Engineer: What is the target, and where does the binder sit?

Analyst: It is a C2 domain-containing protein from the spider genus Trichonephila, possibly just one domain of it. The binder, a nanobody, meets a patch of strands and loops bearing both hydrophobic and charged side chains. Every structure and binding effect described here is a computational prediction, not a measurement.

Engineer: The target sequence is: MGRIFFVVYYENQEEKLHLFIKEVAFIQGRTGVTKIRNPFIRIYLLPQGKIFATTKVHFETLSPEYNEKFSEKILYHELEKTFLRFLLCDKMDDETYVSFGHVTVPLTEKNMRRNKMTWRDFERH

The starting nanobody is: EVQLVESGGGVVQPGGSLRLSCVASRIDLDDSALAWYRQTPGNQRDWLATIESDGKILYADSVKGRFTVSRDNAKNTVYLQMNSLRPEDTALYYCRDYQYFYWGQGTLVTVSS

Structure prediction before any mutation:
Amino acid sequence: MGRIFFVVYYENQEEKLHLFIKEVAFIQGRTGVTKIRNPFIRIYLLPQGKIFATTKVHFETLSPEYNEKFSEKILYHELEKTFLRFLLCDKMDDETYVSFGHVTVPLTEKNMRRNKMTWRDFERH
Amino acid sequence: EVQLVESGGGVVQPGGSLRLSCVASRIDLDDSALAWYRQTPGNQRDWLATIESDGKILYADSVKGRFTVSRDNAKNTVYLQMNSLRPEDTALYYCRDYQYFYWGQGTLVTVSS
Repeated sequence: MGRIFFVVYYENQEEKLHLFIKEVAFIQGRTGVTKIRNPFIRIYLLPQGKIFATTKVHFETLSPEYNEKFSEKILYHELEKTFLRFLLCDKMDDETYVSFGHVTVPLTEKNMRRNKMTWRDFERH
Repeated sequence: EVQLVESGGGVVQPGGSLRLSCVASRIDLDDSALAWYRQTPGNQRDWLATIESDGKILYADSVKGRFTVSRDNAKNTVYLQMNSLRPEDTALYYCRDYQYFYWGQGTLVTVSS
């Protein structure tokens, strides 16, 4: 369904969660007449459901290179209870969007490494 | 330094076949997926196929059944076998790694009668 490449890490001194989204690759096209997509990612912190960030929309591509950085303040002991959720979205011609994939990552020590690119495959809705 | 070098492009008639190679330097194929893309003038690069670090292969719908990916770990090389070629397949073909995110320089494929 698509693969997100990202770095996430926690900065103790500033008490910030940092997220770098490199790209999403191997996106499957639409099933209709227009097969290309306009992909972007909505990022949430769970269980609160708070939006963490939204990437820019890339138009007419199935392998968008975002190279976008985001950060937000969060207390360290809240990380144990928090999940990072990526929603893979497609911007439609009428300015609406549809979400067509998701993946949720627990914010554990092993998943948060400053210089370590990691990846997850999106699951279909 | 990390390097990806494509080769095997050329001119071929419709219905013909061509085999492309991507030689990777300083990238361990057991640790990285590699993918084939193509690009026509005025357009973005289109994903064609991927071989995973574990050997699993994914194809874009547009080339499924006509293109086949394989690899040779001893030569650190990934191949793209293209069959039943059409004029629409004329493009510059690239490989890309997913450990360091480099592109090769591309190899030109021209399908014309």

With residues numbered straight along each chain rather than by an antibody scheme, what touches what?

Analyst: The binder's Trp47, Thr50, Tyr98 and Phe101 lie against a largely hydrophobic surface that includes the target's Phe5 and Phe26. Its Glu52 and Arg96 form salt bridges, while framework Tyr37 and Gln44 meet the target's loop from Phe59 to Ser63. Each variant swaps binder residues in the template, the best design so far, and is compared with it.

Engineer: What happens with leucine 58 to phenylalanine in CDR2, together with arginine 96 to lysine in CDR3?

Analyst: The pair is predicted to be advantageous and becomes the template. Leu58 has no steady contact, whereas Phe58 rests on the target's Phe26. Lys96 keeps the salt bridges to the target's Glu23 and Glu65, without arginine's close approach to its like-charged Lys22. Either swap could be responsible.

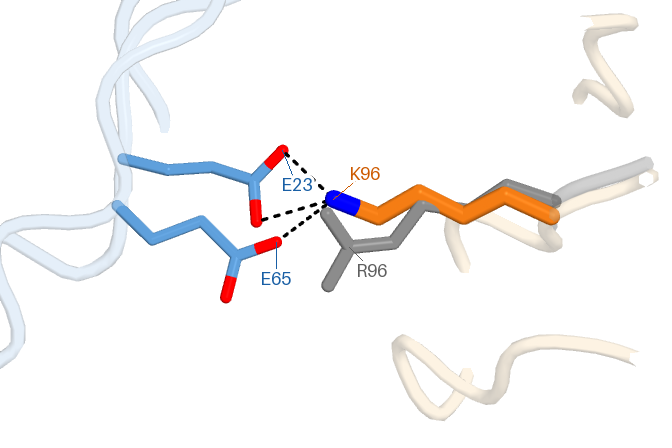
Arginine 96 to lysine near the target's Glu23 and Glu65, with the old side chain gray, the new one orange and target residues blue. Each close-up shows one of several predicted models, with close polar atoms joined by dashes; the discussion ignores those that don't recur across predictions.

Engineer: And threonine 50 to isoleucine in CDR2, with phenylalanine 101 to glutamate in CDR3?

Analyst: This is predicted to be very damaging, and no reliable binding arrangement emerges. In the template, Thr50 touches the target's Phe26, and Phe101 covers its Phe5, Lys22, Glu23 and Met117. A negative charge may suit that partly oily patch poorly, but the swaps cannot be separated.

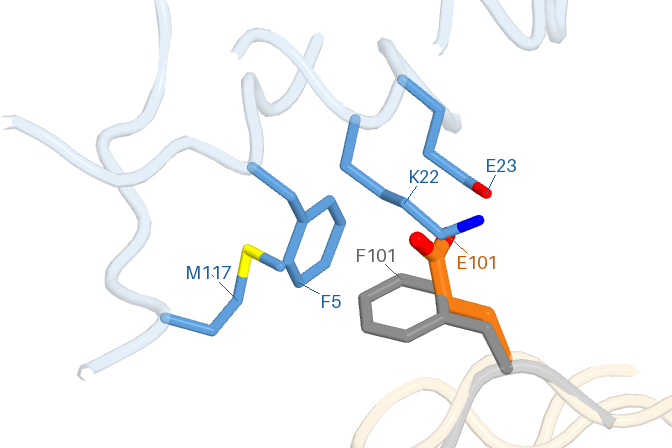
Phenylalanine 101 to glutamate, laid onto the template's pose, by the target's Phe5, Lys22, Glu23 and Met117.

Engineer: What about phenylalanine 101 to tyrosine alone?

Analyst: The calculation strongly disfavors it, leaving the complex uncertain. Tyrosine adds only a hydroxyl to the ring that lies on the target's Phe5 and Met117, so there may be no room or hydrogen-bond partner for it.

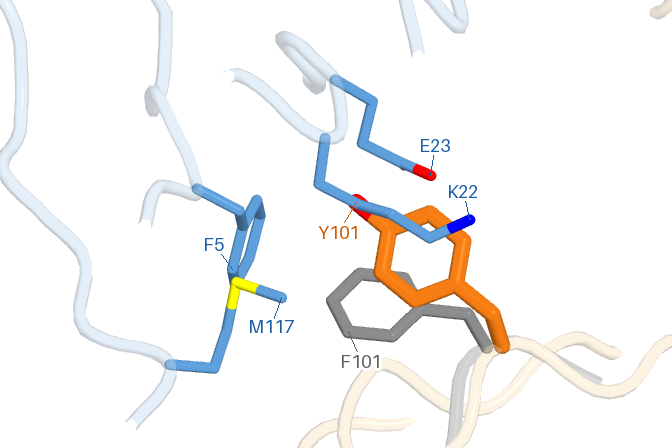
Phenylalanine 101 to tyrosine, overlaid on the template's pose, with the target's Phe5, Lys22, Glu23 and Met117.

Engineer: How does phenylalanine 58 to methionine fare?

Analyst: It is predicted to be tolerated, with no real change, so the template keeps Phe58. Methionine leans on the target's Phe26 as the ring does, suggesting that this contact needs no aromatic group.

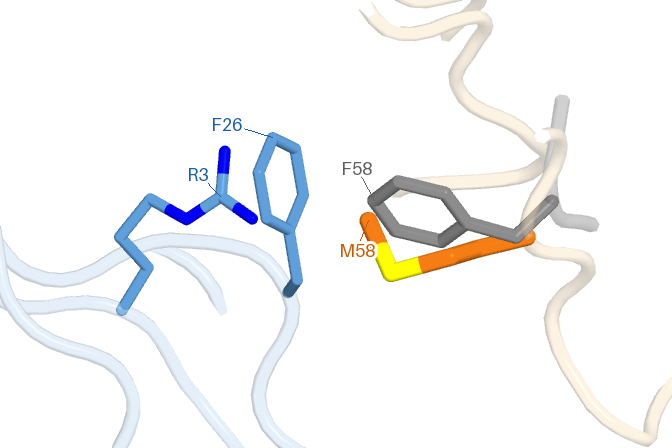
Phenylalanine 58 to methionine beside the target's Arg3 and Phe26.

Engineer: Take tyrosine 98 to isoleucine, in CDR3.

Analyst: That is predicted to be severely harmful, and the nanobody cannot be placed with confidence. Tyr98 spans the target's Phe5, Ala25 and Phe26. Isoleucine is hydrophobic, but probably too short and branched to replace a flat ring.

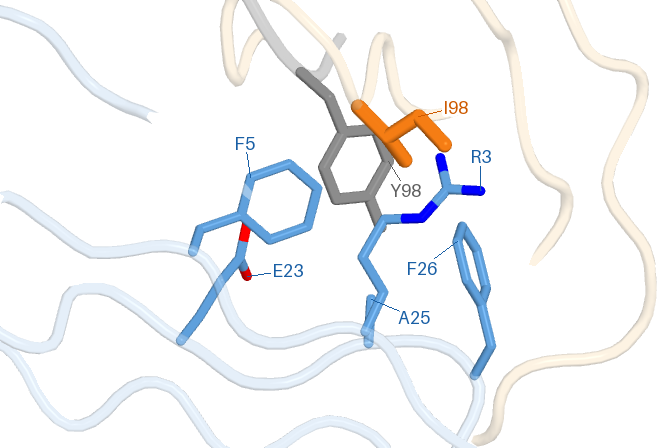
Tyrosine 98 to isoleucine amid the target's Arg3, Phe5, Glu23, Ala25 and Phe26.

Engineer: What does glutamate 52 to tryptophan do in CDR2?

Analyst: It is strongly disfavored by the calculation, with no dependable model of the complex. Glu52 forms a salt bridge with the target's Arg3, which a bulky neutral ring cannot reproduce.

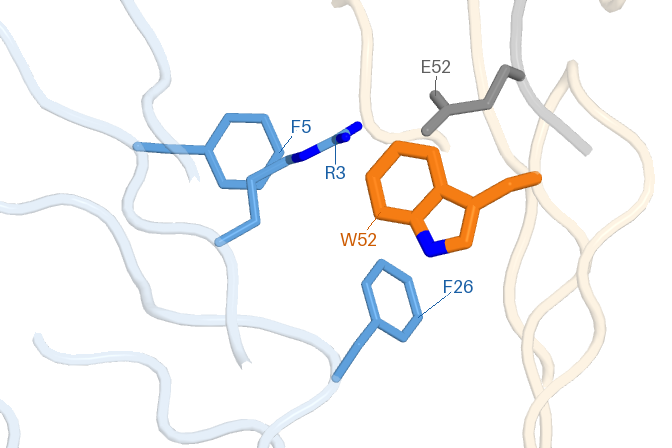
Glutamate 52 to tryptophan near the target's Arg3, Phe5 and Phe26.

Engineer: Suppose threonine 50 to aspartate comes with tyrosine 98 to lysine.

Analyst: Together they are predicted to be highly damaging, and the binding position is unresolved. Both original residues touch the target's Phe26. Burying charges against that ring is probably costly, though neither swap can be blamed individually.

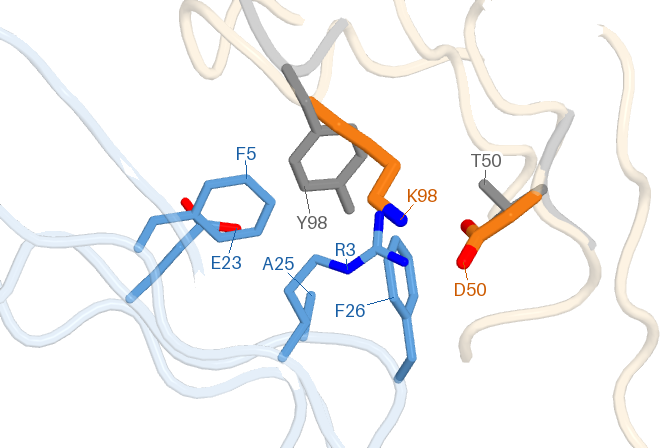
Tyrosine 98 to lysine and threonine 50 to aspartate, laid onto the template's pose, by the target's Arg3, Phe5, Glu23, Ala25 and Phe26.

Engineer: And tyrosine 98 to glutamate by itself?

Analyst: This is predicted to be very harmful and yields no trustworthy pose. It removes the ring from the target's Phe5, Ala25 and Phe26, and may also repel its nearby Glu23. Since isoleucine fares badly too, losing the ring is the likely common cause.

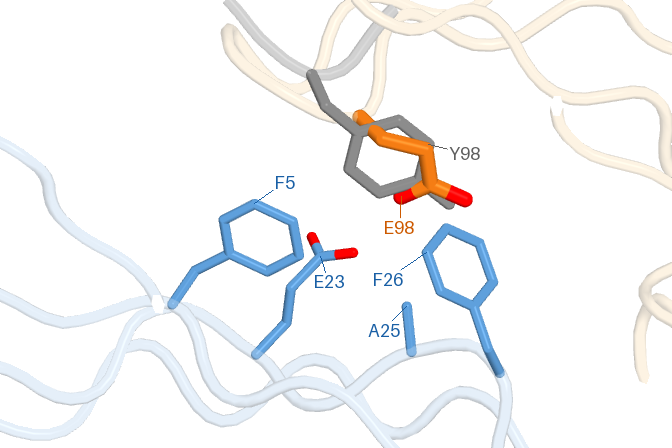
Tyrosine 98 to glutamate, overlaid on the template's pose, with the target's Phe5, Glu23, Ala25 and Phe26.

Engineer: What comes of lysine 96 to threonine?

Analyst: The calculation heavily disfavors it and settles on no convincing complex. Lys96 bridges the target's Glu23 and Glu65. Threonine is short and neutral, so it presumably leaves those acids without a countercharge.

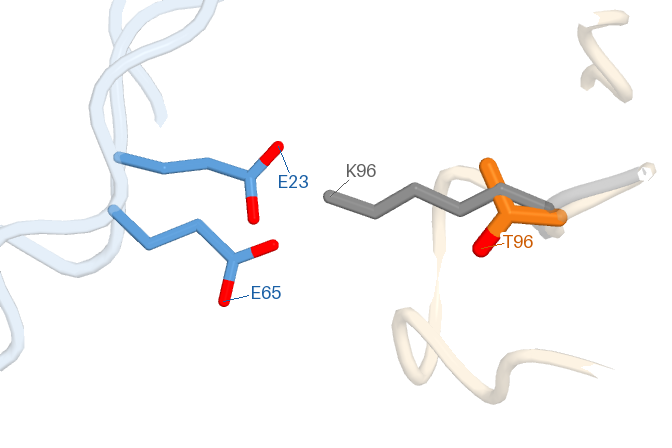
Lysine 96 to threonine, laid onto the template's pose, near the target's Glu23 and Glu65.

Engineer: How about glutamate 52 to tyrosine?

Analyst: That swap is predicted to be severely damaging, with the nanobody's placement in doubt. Tyrosine can form hydrogen bonds, but apparently that is no substitute for glutamate's charge pairing with the target's Arg3.

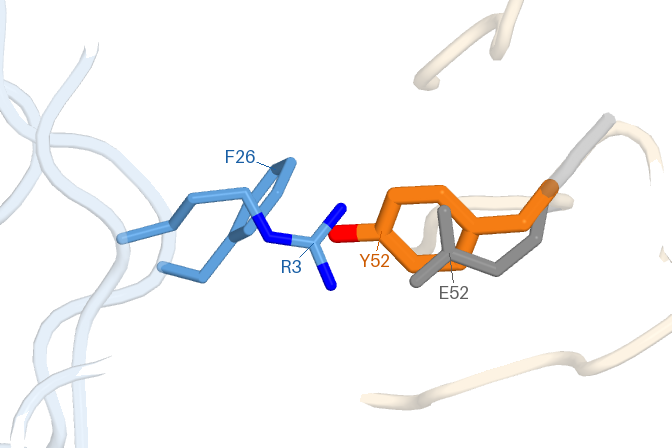
Glutamate 52 to tyrosine, overlaid on the template's pose, beside the target's Arg3 and Phe26.

Engineer: What is the effect of tyrosine 59 to tryptophan, in CDR2?

Analyst: It is predicted to be helpful, and Trp59 joins the template. Tyr59 makes no lasting contact, but now the backbones of the binder's Trp59 and Asp61 hydrogen-bond to the target's Gln28. The new ring may act indirectly, by repositioning this stretch of the nanobody.

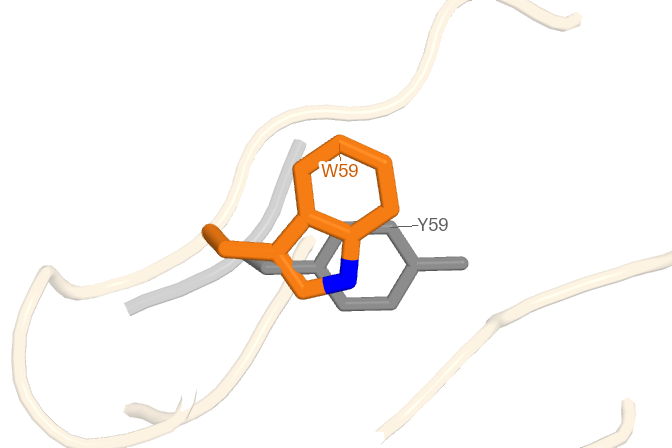
Tyrosine 59 to tryptophan, with no target residue close enough to be drawn.

Engineer: And threonine 50 to serine?

Analyst: It is predicted to be very harmful. Serine still touches the target's Phe26, but the binder's Phe58 loses its contact with that ring. Removing threonine's methyl group may loosen the packing around it.

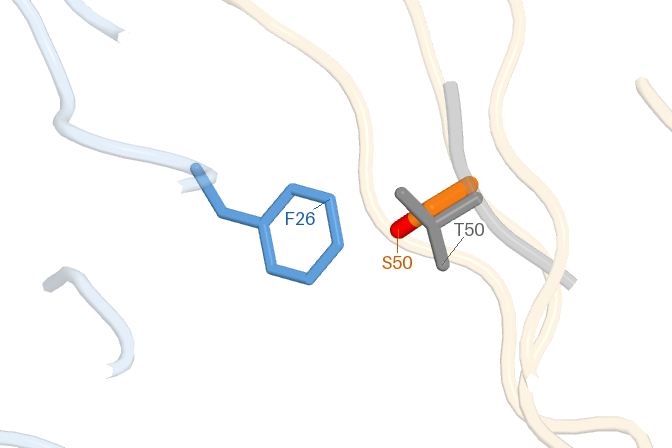
Threonine 50 to serine next to the target's Phe26.

Engineer: Where does phenylalanine 101 to leucine come out?

Analyst: The calculation strongly disfavors it, and no clear pose results. Leucine keeps the hydrophobic character, but probably cannot cover the target's Phe5, Lys22, Glu23 and Met117 as the ring does.

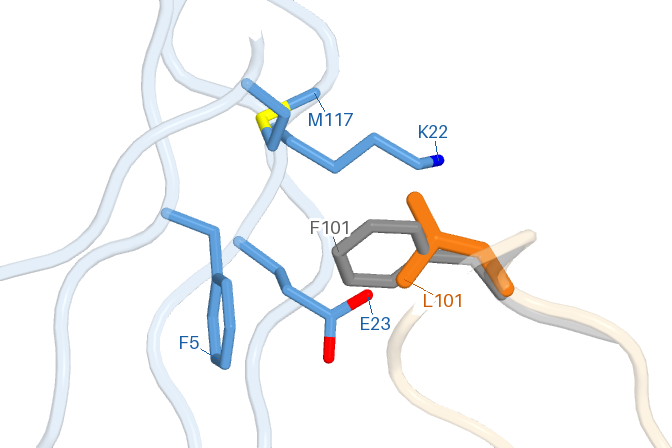
Phenylalanine 101 to leucine, laid onto the template's pose, by the target's Phe5, Lys22, Glu23 and Met117.

Engineer: What about threonine 50 to valine?

Analyst: Valine is predicted to be advantageous and is carried into the template. It keeps threonine's shape and its contact with the target's Phe26, with a methyl replacing the hydroxyl, which likely suits that nonpolar ring. The binder's Ala35 now reaches Phe26, and its Trp47 both rests on the target's Ile27 and hydrogen-bonds to that residue's backbone. Phe58 does leave Phe26, so that contact seems dispensable and is unlikely to explain the serine result alone.

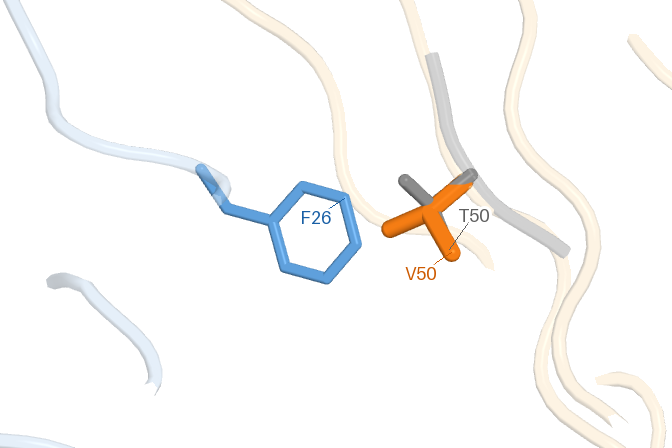
Threonine 50 to valine next to the target's Phe26.

Engineer: How does alanine 35 to glycine, in CDR1, compare?

Analyst: It is predicted to be damaging, though less so than the serine swap. Glycine gives up alanine's contact with the target's Phe26. The binder's Tyr37, Trp47 and Tyr98 also lose contact with the target's Ser63, Gln28 and Ala25 respectively, so this small methyl may help seat the wider interface.

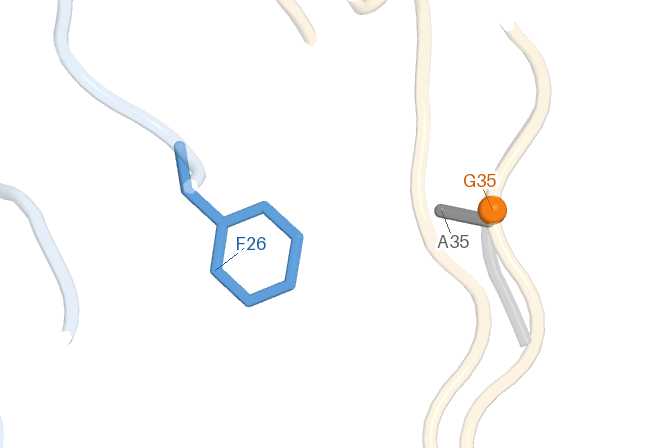
Alanine 35 to glycine beside the target's Phe26.

Engineer: What does glutamate 52 to tryptophan do in this template?

Analyst: It is again predicted to be highly harmful. This time there is a pose to read: tryptophan lies against the target's Arg3 and Phe26, but the salt bridge is gone. The binder's Trp47 stops packing on the target's Ile27 and Gln28, and its Trp59 loses the hydrogen bond to Gln28. The added bulk seems to disturb more than it contributes.

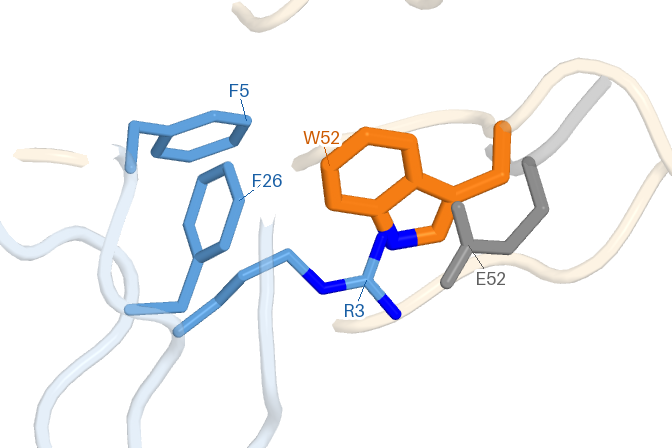
Glutamate 52 to tryptophan with the target's Arg3, Phe5 and Phe26.

Engineer: And valine 50 to phenylalanine, combined with tyrosine 98 to isoleucine?

Analyst: The combination is heavily disfavored by the calculation, with no credible binding arrangement. Val50 and Tyr98 both contact the target's Phe26. Ile98 alone is very damaging in an earlier template, so this says little about Phe50.

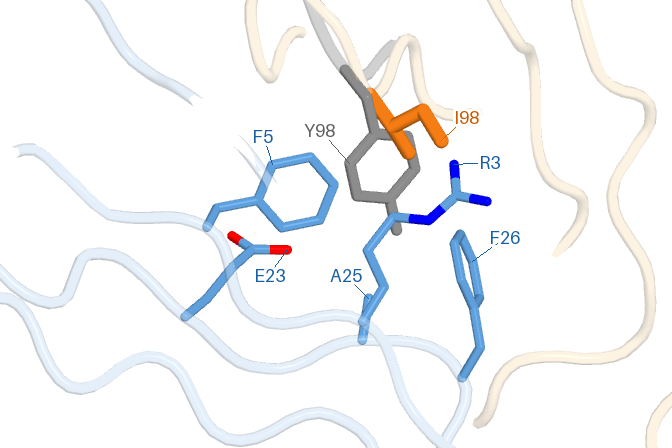
Tyrosine 98 to isoleucine near the target's Arg3, Phe5, Glu23, Ala25 and Phe26.

Engineer: What if phenylalanine 58 to leucine restores the starting residue?

Analyst: That is predicted to be harmless, with about the same result, and Phe58 stays. In this template the ring sits on the target's Met1. Leucine touches its Phe26 instead, while the binder's Ala35 loses that contact. This hints that Lys96 supplies the gain in the first variant, although the surroundings have changed since.

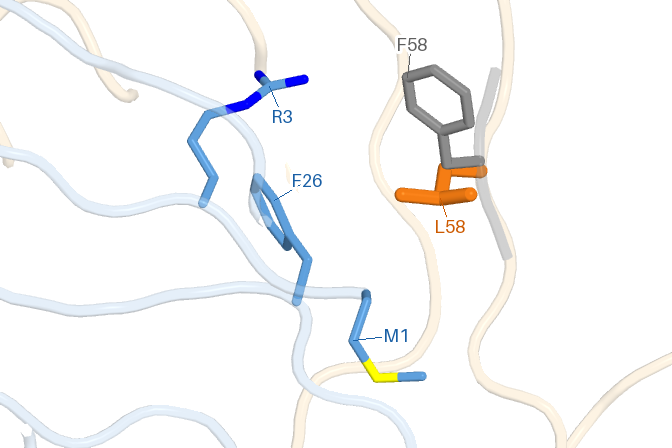
Phenylalanine 58 to leucine among the target's Met1, Arg3 and Phe26.

Engineer: How does phenylalanine 101 to valine turn out?

Analyst: It is predicted to be severely damaging. Valine only grazes the target's Lys22 and Glu23 and no longer reaches its Phe5 or Met117, so it appears too small. The binder's Gln44 gains contact with the target's Thr61, while its Tyr37 loses the target's Ser63.

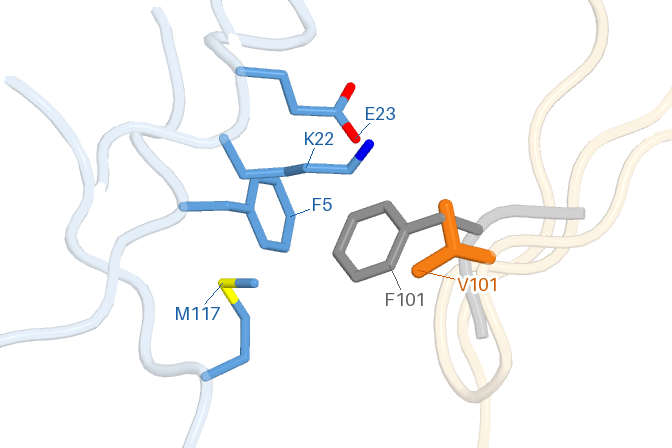
Phenylalanine 101 to valine by the target's Phe5, Lys22, Glu23 and Met117.

Engineer: Which design is best overall?

Analyst: The one carrying Val50, Phe58, Trp59 and Lys96. It is predicted to be far better than the start, with a confidently modelled interface. Its sequence is: EVQLVESGGGVVQPGGSLRLSCVASRIDLDDSALAWYRQTPGNQRDWLAVIESDGKIFWADSVKGRFTVSRDNAKNTVYLQMNSLRPEDTALYYCKDYQYFYWGQGTLVTVSS

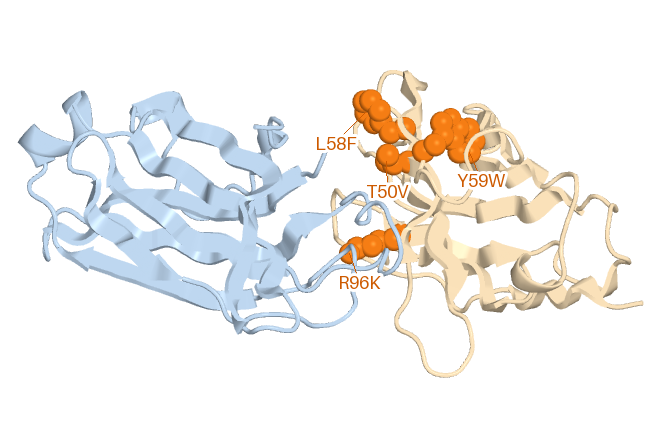
The whole final complex, with the target pale blue, the binder pale orange and side chains that differ from the start as orange spheres.

Engineer: So what does this target want from a binder?

Analyst: The predictions favor close nonpolar packing around the target's Phe26, from the binder's small Ala35 and Val50 and its aromatic Trp47 and Tyr98. Phe101 covers the target's Phe5 and Met117, and its fit appears exacting. Charges should be complementary, with binder Glu52 facing target Arg3, and binder Lys96 facing target Glu23 and Glu65. Tryptophan is favored over tyrosine at binder position 59, where it accompanies backbone hydrogen bonds to the target's Gln28. Binder position 58 is forgiving, accepting phenylalanine, methionine or leucine.

The predictions argue against trimming the binder's side chains at 35 and 50, removing its charges at 52 and 96, replacing its rings at 98 and 101 with aliphatic or charged groups, or even adding a hydroxyl to Phe101.